# A three-helix minibinder against a LuxR-family regulator

One phenylalanine on the target sat at the heart of this site, with side chains from all three helices of a 66-residue minibinder gathered around it. The target was a LuxR-family two-component transcriptional regulator from the Terrabacteria group. Every structure and binding outcome here came from computation, and none was measured.

The target sequence: MEPIRVLIADNHAPFREGLRALLRSEGDIETVGEAATGREAIARAADLQPDVILMDLHMPDGNGIEATHSILASSPHISILVLTMFEDDDSVFAALQAGARGYLLKGALKAEILRAIRGVSQGEAIFGPTIAKRLMSYFATLKPSAPLPAPPAQAFPELTEREQEILALIAQHLTNSEITERLALSPKTVRNHVSNIFSKLQVATRAQAIIRAREAGWGT

The starting binder: MSEEEREELEELKKILEKQYERFKKMSPEERRYMILMAAFLNEVFSGYSEPLREAMKKFIEKLYAQ

Modelled complex:
Amino acid sequence: MEPIRVLIADNHAPFREGLRALLRSEGDIETVGEAATGREAIARAADLQPDVILMDLHMPDGNGIEATHSILASSPHISILVLTMFEDDDSVFAALQAGARGYLLKGALKAEILRAIRGVSQGEAIFGPTIAKRLMSYFATLKPSAPLPAPPAQAFPELTEREQEILALIAQHLTNSEITERLALSPKTVRNHVSNIFSKLQVATRAQAIIRAREAGWGT
Amino acid sequence: MSEEEREELEELKKILEKQYERFKKMSPEERRYMILMAAFLNEVFSGYSEPLREAMKKFIEKLYAQ
Repeated sequence: MEPIRVLIADNHAPFREGLRALLRSEGDIETVGEAATGREAIARAADLQPDVILMDLHMPDGNGIEATHSILASSPHISILVLTMFEDDDSVFAALQAGARGYLLKGALKAEILRAIRGVSQGEAIFGPTIAKRLMSYFATLKPSAPLPAPPAQAFPELTEREQEILALIAQHLTNSEITERLALSPKTVRNHVSNIFSKLQVATRAQAIIRAREAGWGT
Repeated sequence: MSEEEREELEELKKILEKQYERFKKMSPEERRYMILMAAFLNEVFSGYSEPLREAMKKFIEKLYAQ
């Protein structure tokens, strides 16, 4: 079993040291690098190709939301877990839209952080109950005031038979775990297929993939 | 199901009912935005209890049926 390769992106050195120490005791998790700025996080992600990035939202040369967007544009297979002091609606929603797979507050317990790293590395969405409640509140008052990007004008890309099968299940809202079980594939194989599908569809998020697929007639 | 889970489910259902009524009056562009946001929220609830997951799944399928 390969360890989960983690990059820590946070501008506070003692916090990074604490996280590194926390992760060191785990046999299935390896810290492969650190970054103190958003620009450094982007560069290190490209170099190291981690499985998971622990991303602080507020770093000196830019914010982690912009870094998240940039990283996932190039490397959609990387799972970004936000770990920050901020829980305001704008930060939480912006992180989700940028493609973050999870959002924890820095006060989270060791067990919560470890479960989140493991969950997002497998393609799960990990949002704490406080964050989920904020997203529900946002949804309750949602007004579509910002236009969505137009659907891609490009023809729907050629997908392999296996990719088509997996995309159909994604469009039915199955999780990676459920797809793994349904198709009797390894979790890593499903994750790799999902990453390839997202790359071919030119989408950063699972929600975007679902919408594009269902508009093309998939998932029925 | 705990009392907290029951309260959360009822809160979610109320929100979803209100948003569905708004959805029916939305333009096609606004509907696409609502569907995208609902898919994000559904993903958040994928790690939650079955009643919450099922409520989101049913809601999203109603949106697609419009």

That phenylalanine was Phe139. Binder helix 1 lay along it and the target's Met136, helix 2 ran through the middle of the site, and helix 3 reached the target's His173 and Glu178. Each step edited the running best, initially the starting binder.

## Phe139, Arg101 and their surroundings

Step 1 combined M26I, M34Y and Y64T. The binder's Met26 had rested on the target's Pro144, Met34 on Phe139, and Tyr64 on Arg214. Benchmarked against the running best, the variant ranked far lower for predicted binding. No reliable pose emerged. A rigid tyrosine may have crowded Phe139, but either of the other edits could have been responsible.

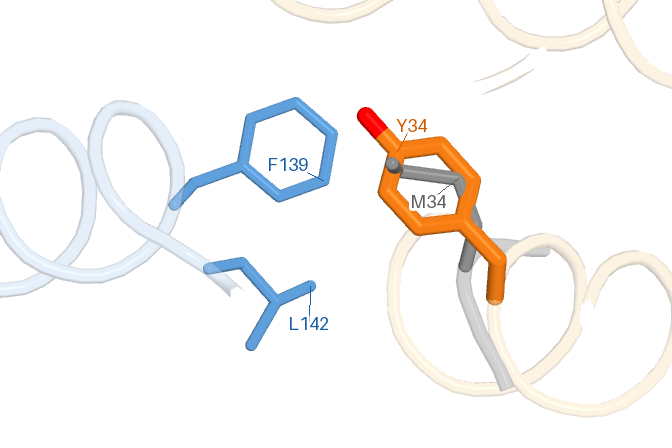
M34Y laid onto the earlier pose near Phe139 and Leu142, with the old side chain gray, the new one orange and target residues blue. These views use one predicted model apiece and draw its polar contacts as dashes; the text counts only contacts that most of the models share.

Step 2 was M37A alone, at a methionine nestled among the target's Phe93, Phe139 and Leu142. The modelled interaction with the target suffered, and the binder's placement became uncertain. Alanine probably left a hollow where the long, flexible side chain had bridged these hydrophobic residues.

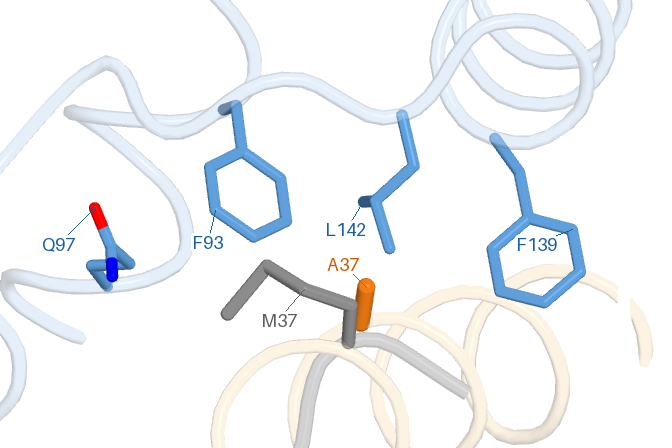
M37A with the target's Phe93, Gln97, Phe139 and Leu142.

Step 3, E43R, reversed the charge of a helix 2 glutamate that formed a salt bridge with the target's Arg101 and lay against Ala125 and Arg206. With E43R in place, predicted binding was far weaker than for the running best. There was no dependable pose, but a positive charge beside these arginines would plausibly turn attraction into repulsion.

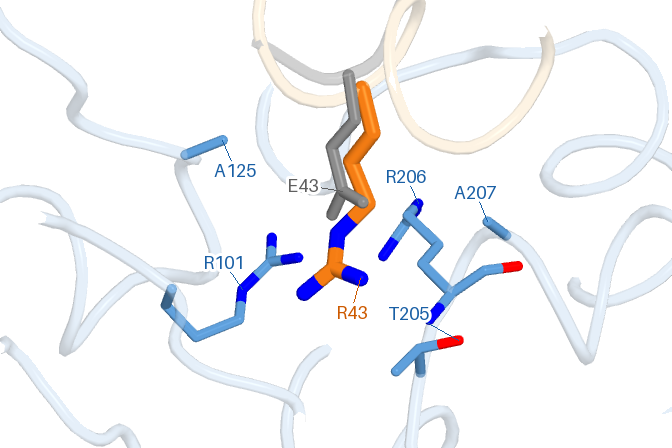
E43R laid onto the earlier pose, near the target's Arg101, Ala125 and Arg206.

## The rim of the site

Step 4 was K57E, at a helix 3 lysine that only grazed the target's Gln172. Set against the running best, this variant ranked far lower for computed binding, with no convincing pose. So faint a contact did not explain the drop, though a negative charge may have been unwelcome there.

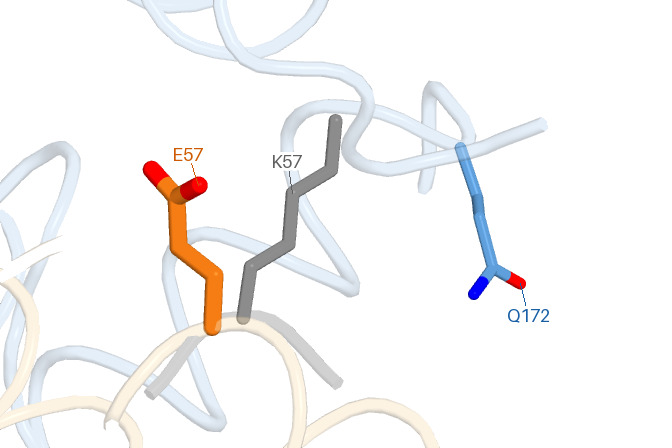
K57E beside the target's Gln172.

Step 5 brought R22W, E29N and E61D. The binder's Arg22 had hydrogen-bonded to the backbone of the target's Leu142, Glu29 had brushed Pro147 and Leu148, and Glu61 had no lasting partner. The predicted interaction suffered badly, and the complex was left unresolved. Losing the arginine's backbone bond was one possible cause, though untested alone.

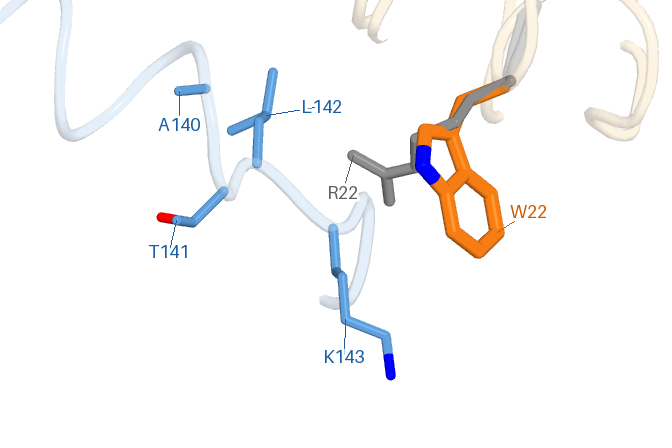
R22W laid onto the earlier pose, along the target's Ala140 to Lys143.

Step 6 joined I15V, I35V and E43W. The binder's Ile15 had covered the target's Met136 and Ala140, Ile35 had met Ile211, and Glu43 had paired with Arg101. With these edits, modelled binding was much weaker, and no pose could be trusted. Tryptophan could not supply the salt bridge, and the shorter valines may also have loosened the packing.

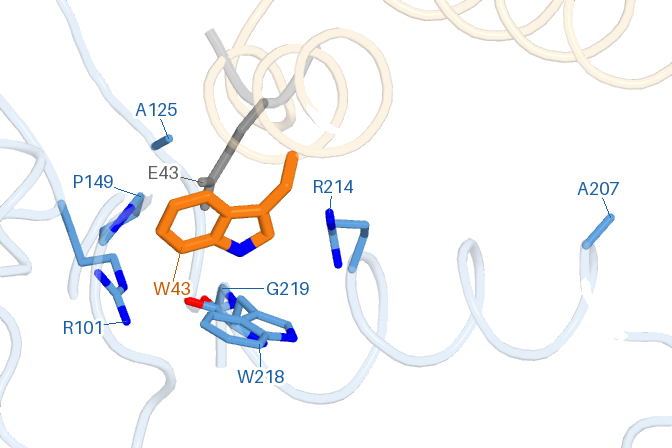
E43W with target residues including Arg101, Ala125 and Ala207.

Step 7 paired L16M with E29R. The binder's Leu16 had leaned on the target's Phe139, while Glu29 skimmed Pro147 and Leu148. The variant ranked far below the running best for predicted binding and found no clear placement. The contacts did not reveal whether the altered packing or the reversed charge mattered more.

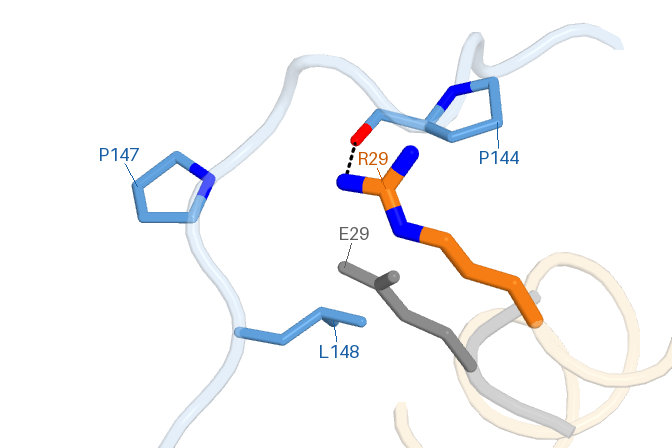
E29R near the target's Pro144, Pro147 and Leu148.

Step 8 made R22Q, R53L and I60V. The binder's Arg22 had bonded to the target's Leu142 backbone, Arg53 had formed a salt bridge with Glu178, and Ile60 had touched His173. The computed interaction suffered greatly, again without a credible pose. Removing both arginines may have cost polar anchors at separate edges of the site. The starting binder remained the running best.

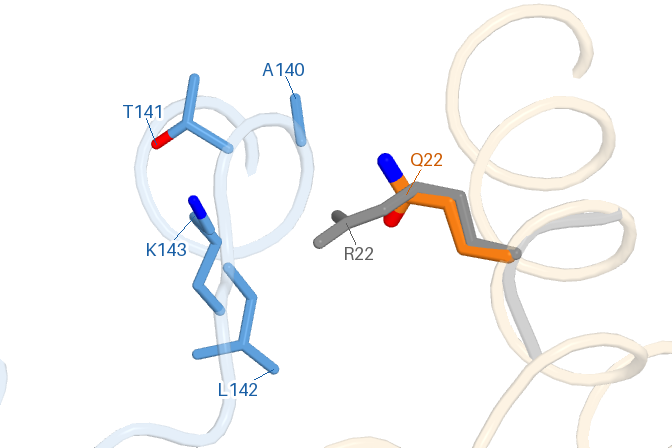
R22Q laid onto the earlier pose, beside the target's Ala140 to Lys143.

## Helix 2 between Leu96, Leu148 and Ile211

Step 9 was L36Y alone. The binder's leucine had sat among the target's Leu148, Ala207, Gln208 and Ile211. With L36Y in place, predicted binding was far stronger, and this became the running best. Tyrosine kept the packing on Leu148, Gln208 and Ile211 and added a hydrogen bond to Gln208. A broad ring with a polar tip probably suited this partly greasy, partly polar surface, although contacts elsewhere also shifted.

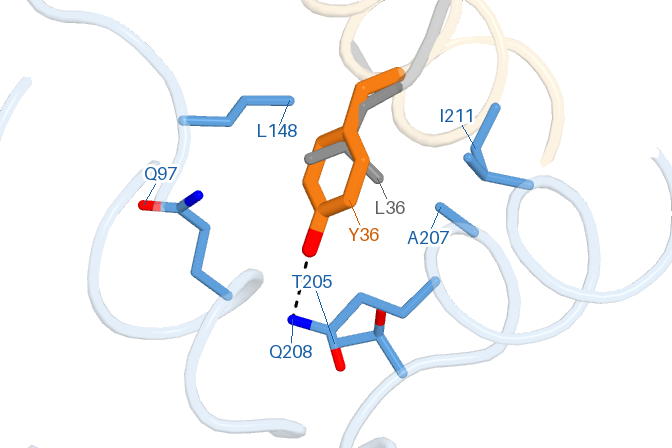
L36Y among the target's Leu148, Ala207, Gln208 and Ile211.

Step 10 combined E8M and F40L. Glu8, on binder helix 1, had scarcely reached the target's Lys133 and Met136, while Phe40 had spread across Phe93, Leu96, Gln97, Thr205 and Ala207. Benchmarked against the running best, the variant ranked higher for predicted binding, and both edits were kept.

Met8 now lay on the target's Pro129, Lys133 and Met136, and the binder's Glu4 gained a salt bridge with Lys133. Leu40 made a smaller footprint, on Leu96 and Ala207. Better seating of helix 1 may have driven the gain, but the edits were not tested separately.

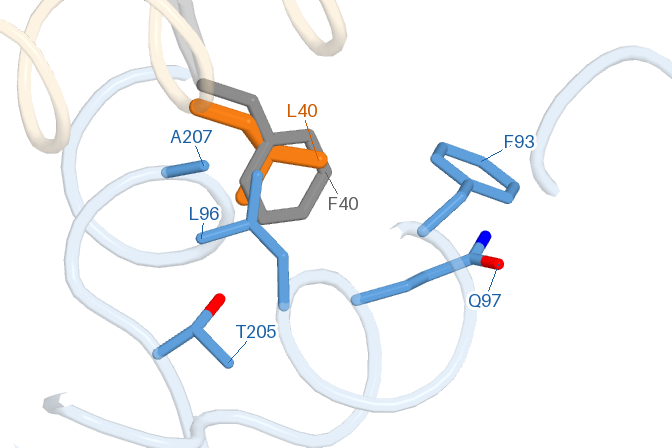
F40L with the target's Phe93, Leu96, Gln97 and Ala207.

Step 11 was Y33E, at a tyrosine lying against Leu142, Pro144 and Leu148 in a target loop. The modelled interaction was essentially unaffected, and the edit was not adopted. Glutamate kept the Leu148 contact and hydrogen-bonded to the backbone of Ser145, so a polar bond apparently made up for the lost ring packing.

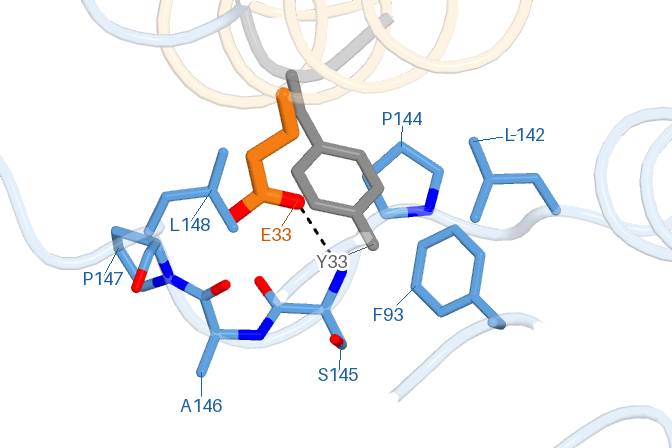
Y33E beside the target's Leu142, Pro144, Ser145 and Leu148.

Step 12 tried Y33E again, with A39L and K57I. The binder's Tyr33 still lay on that loop, Ala39 touched the target's Ala207, and Lys57 had no consistent contact. With these edits in place, predicted binding was stronger than for the running best, and all three were carried forward.

Glu33 met the target's Ser145 and bonded to the Ala146 backbone. Leu39 reached beyond Ala207 to Ile210 and Ile211, and Ile57 settled on His173. Nearby, the binder's Glu61 gained a hydrogen bond to His173 and a salt bridge with Arg214, and Arg53 paired with Glu178 again. Since Y33E alone had been neutral, the new hydrophobic packing at 39, 57 or both was the likelier source of the gain.

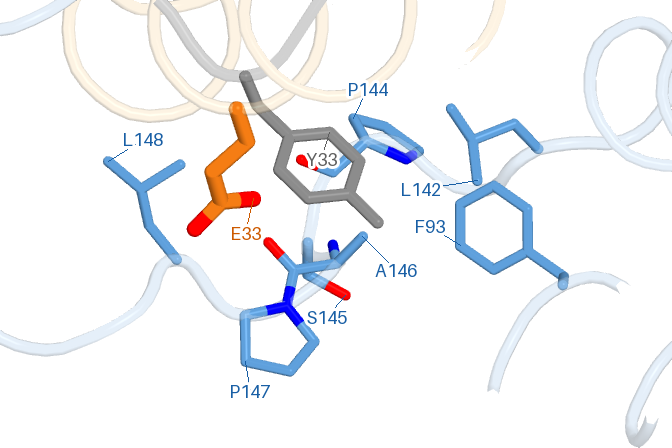
Y33E along the target's loop, including Pro144, Ser145 and Ala146.

## From the Leu96 patch outward

Step 13 paired L40N with V44W. The binder's Leu40 had covered the target's Leu96, Gln97 and Ala207, and Val44 had fitted among Leu96, Phe127, Ala132 and Leu135. Compared with the running best, the variant ranked lower for modelled binding. Asn40 only just reached Ala207, and Trp44 lost Ala132 while keeping the rest. Asparagine was probably too short and polar for this patch, though tryptophan's bulk could also have hurt.

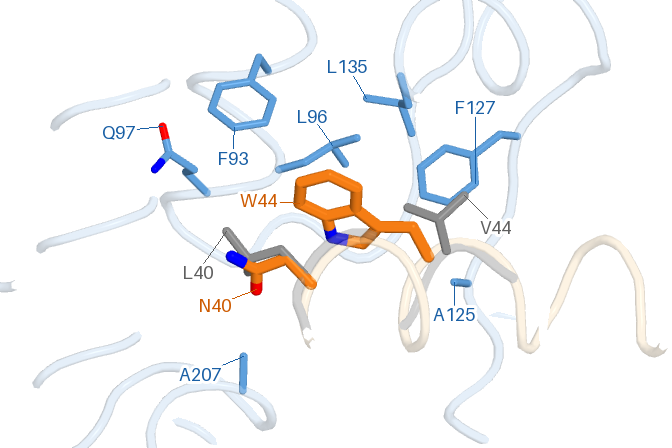
V44W and L40N near the target's Leu96, Phe127, Leu135 and Ala207.

Step 14 made L16D and R32Y. The binder's Leu16 had pressed on the target's Phe139, while Arg32 touched Leu148 and formed a salt bridge with Glu215. The predicted interaction suffered severely, leaving no reliable pose. Putting a charge against an aromatic ring and removing a charge pair were both plausible costs.

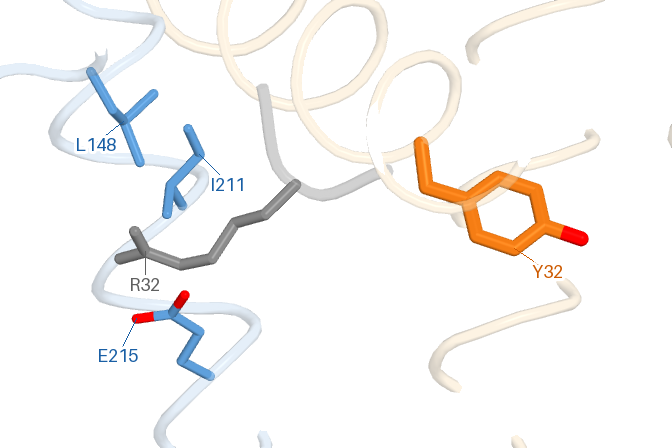
R32Y laid onto the earlier pose, near the target's Leu148, Ile211 and Glu215.

Step 15 combined E11R and L40Q. The binder's Glu11 had lain against the target's Met136, and Leu40 against Leu96, Gln97 and Ala207. With these edits, computed binding was far weaker than for the running best. Arg11 kept Met136 and added a hydrogen bond to Ser137, while Gln40 lost Ala207. These modest changes hardly explained so large a drop, but as in step 13, an amide at 40 may have been a poor match for Leu96.

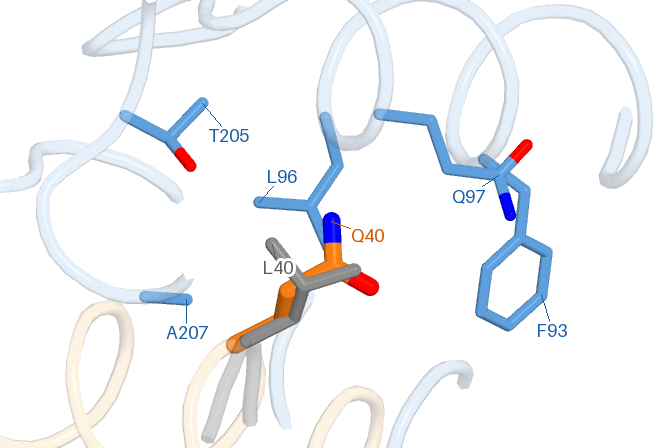
L40Q with the target's Leu96, Gln97 and Ala207.

Step 16 joined M34W, E43M and E61Y. The binder's Met34 had touched the target's Phe139, Glu43 had paired with Arg101, and Glu61 had engaged His173 and Arg214. The variant ranked far below the running best for predicted binding.

The pose shifted. Trp34 lay on Phe139 and Leu142, Met43 touched Arg101 and Phe127 without a salt bridge, and Tyr61 found no stable partner. The binder's Arg32 also lost Glu215, and Tyr36 left Ala207 and Gln208. The added packing apparently could not replace the lost charge pairs.

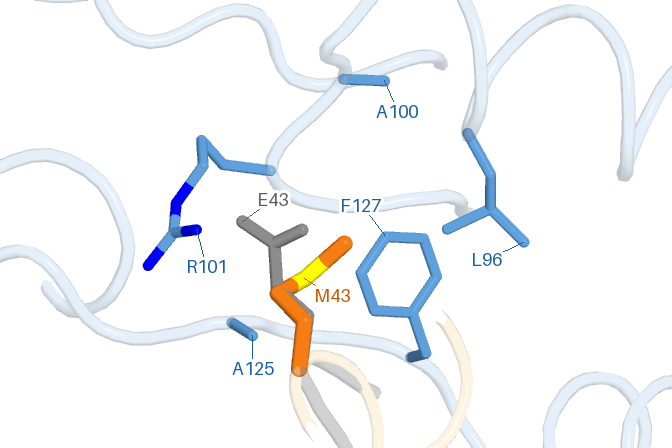
E43M near the target's Arg101 and Phe127, with the old binder laid onto the new pose.

## What this target wants from a binder

The best design overall came from step 12 and carried E8M, Y33E, L36Y, A39L, F40L and K57I. It ranked far above the start for predicted binding, with a confidently modelled interface.

Its sequence: MSEEEREMLEELKKILEKQYERFKKMSPEERREMIYMALLLNEVFSGYSEPLREAMIKFIEKLYAQ

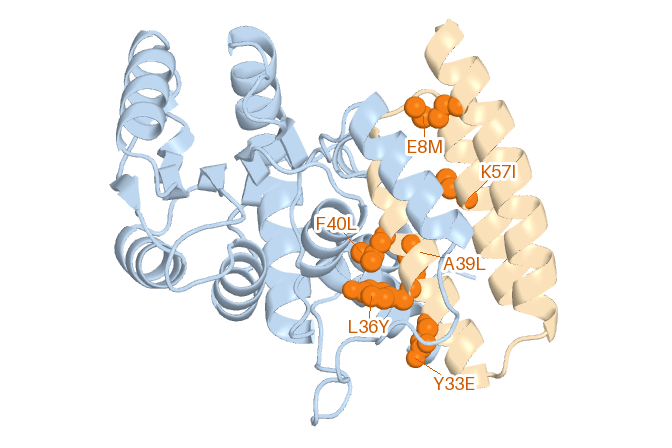
The final complex, with the target pale blue, the binder pale orange and the side chains that differ from the start as orange spheres.

The predictions favored a hydrophobic center, with the binder's Leu16, Met34, Met37 and Leu41 around the target's Phe139, and Leu40 and Val44 on Leu96. Single edits gave the clearest lessons: a long nonpolar side chain at 37, a tyrosine at 36 to bond with the target's Gln208, and glutamate at 43 facing Arg101. Position 33 accepted either tyrosine or glutamate.

On evidence from combined edits, the predictions also favored nonpolar side chains at binder positions 8, 39 and 57, against the target's Pro129, Ile210 and His173 respectively. The best design kept a polar rim, with its Arg22 on the target's Leu142 backbone, Arg32 on Glu215, Arg53 on Glu178 and Glu61 on Arg214.

The clearest choices to avoid were alanine at 37, arginine at 43 and glutamate at 57. Aspartate at 16, amides at 40, and large rings at 34 or 44 were also suspect, although each appeared only alongside other edits.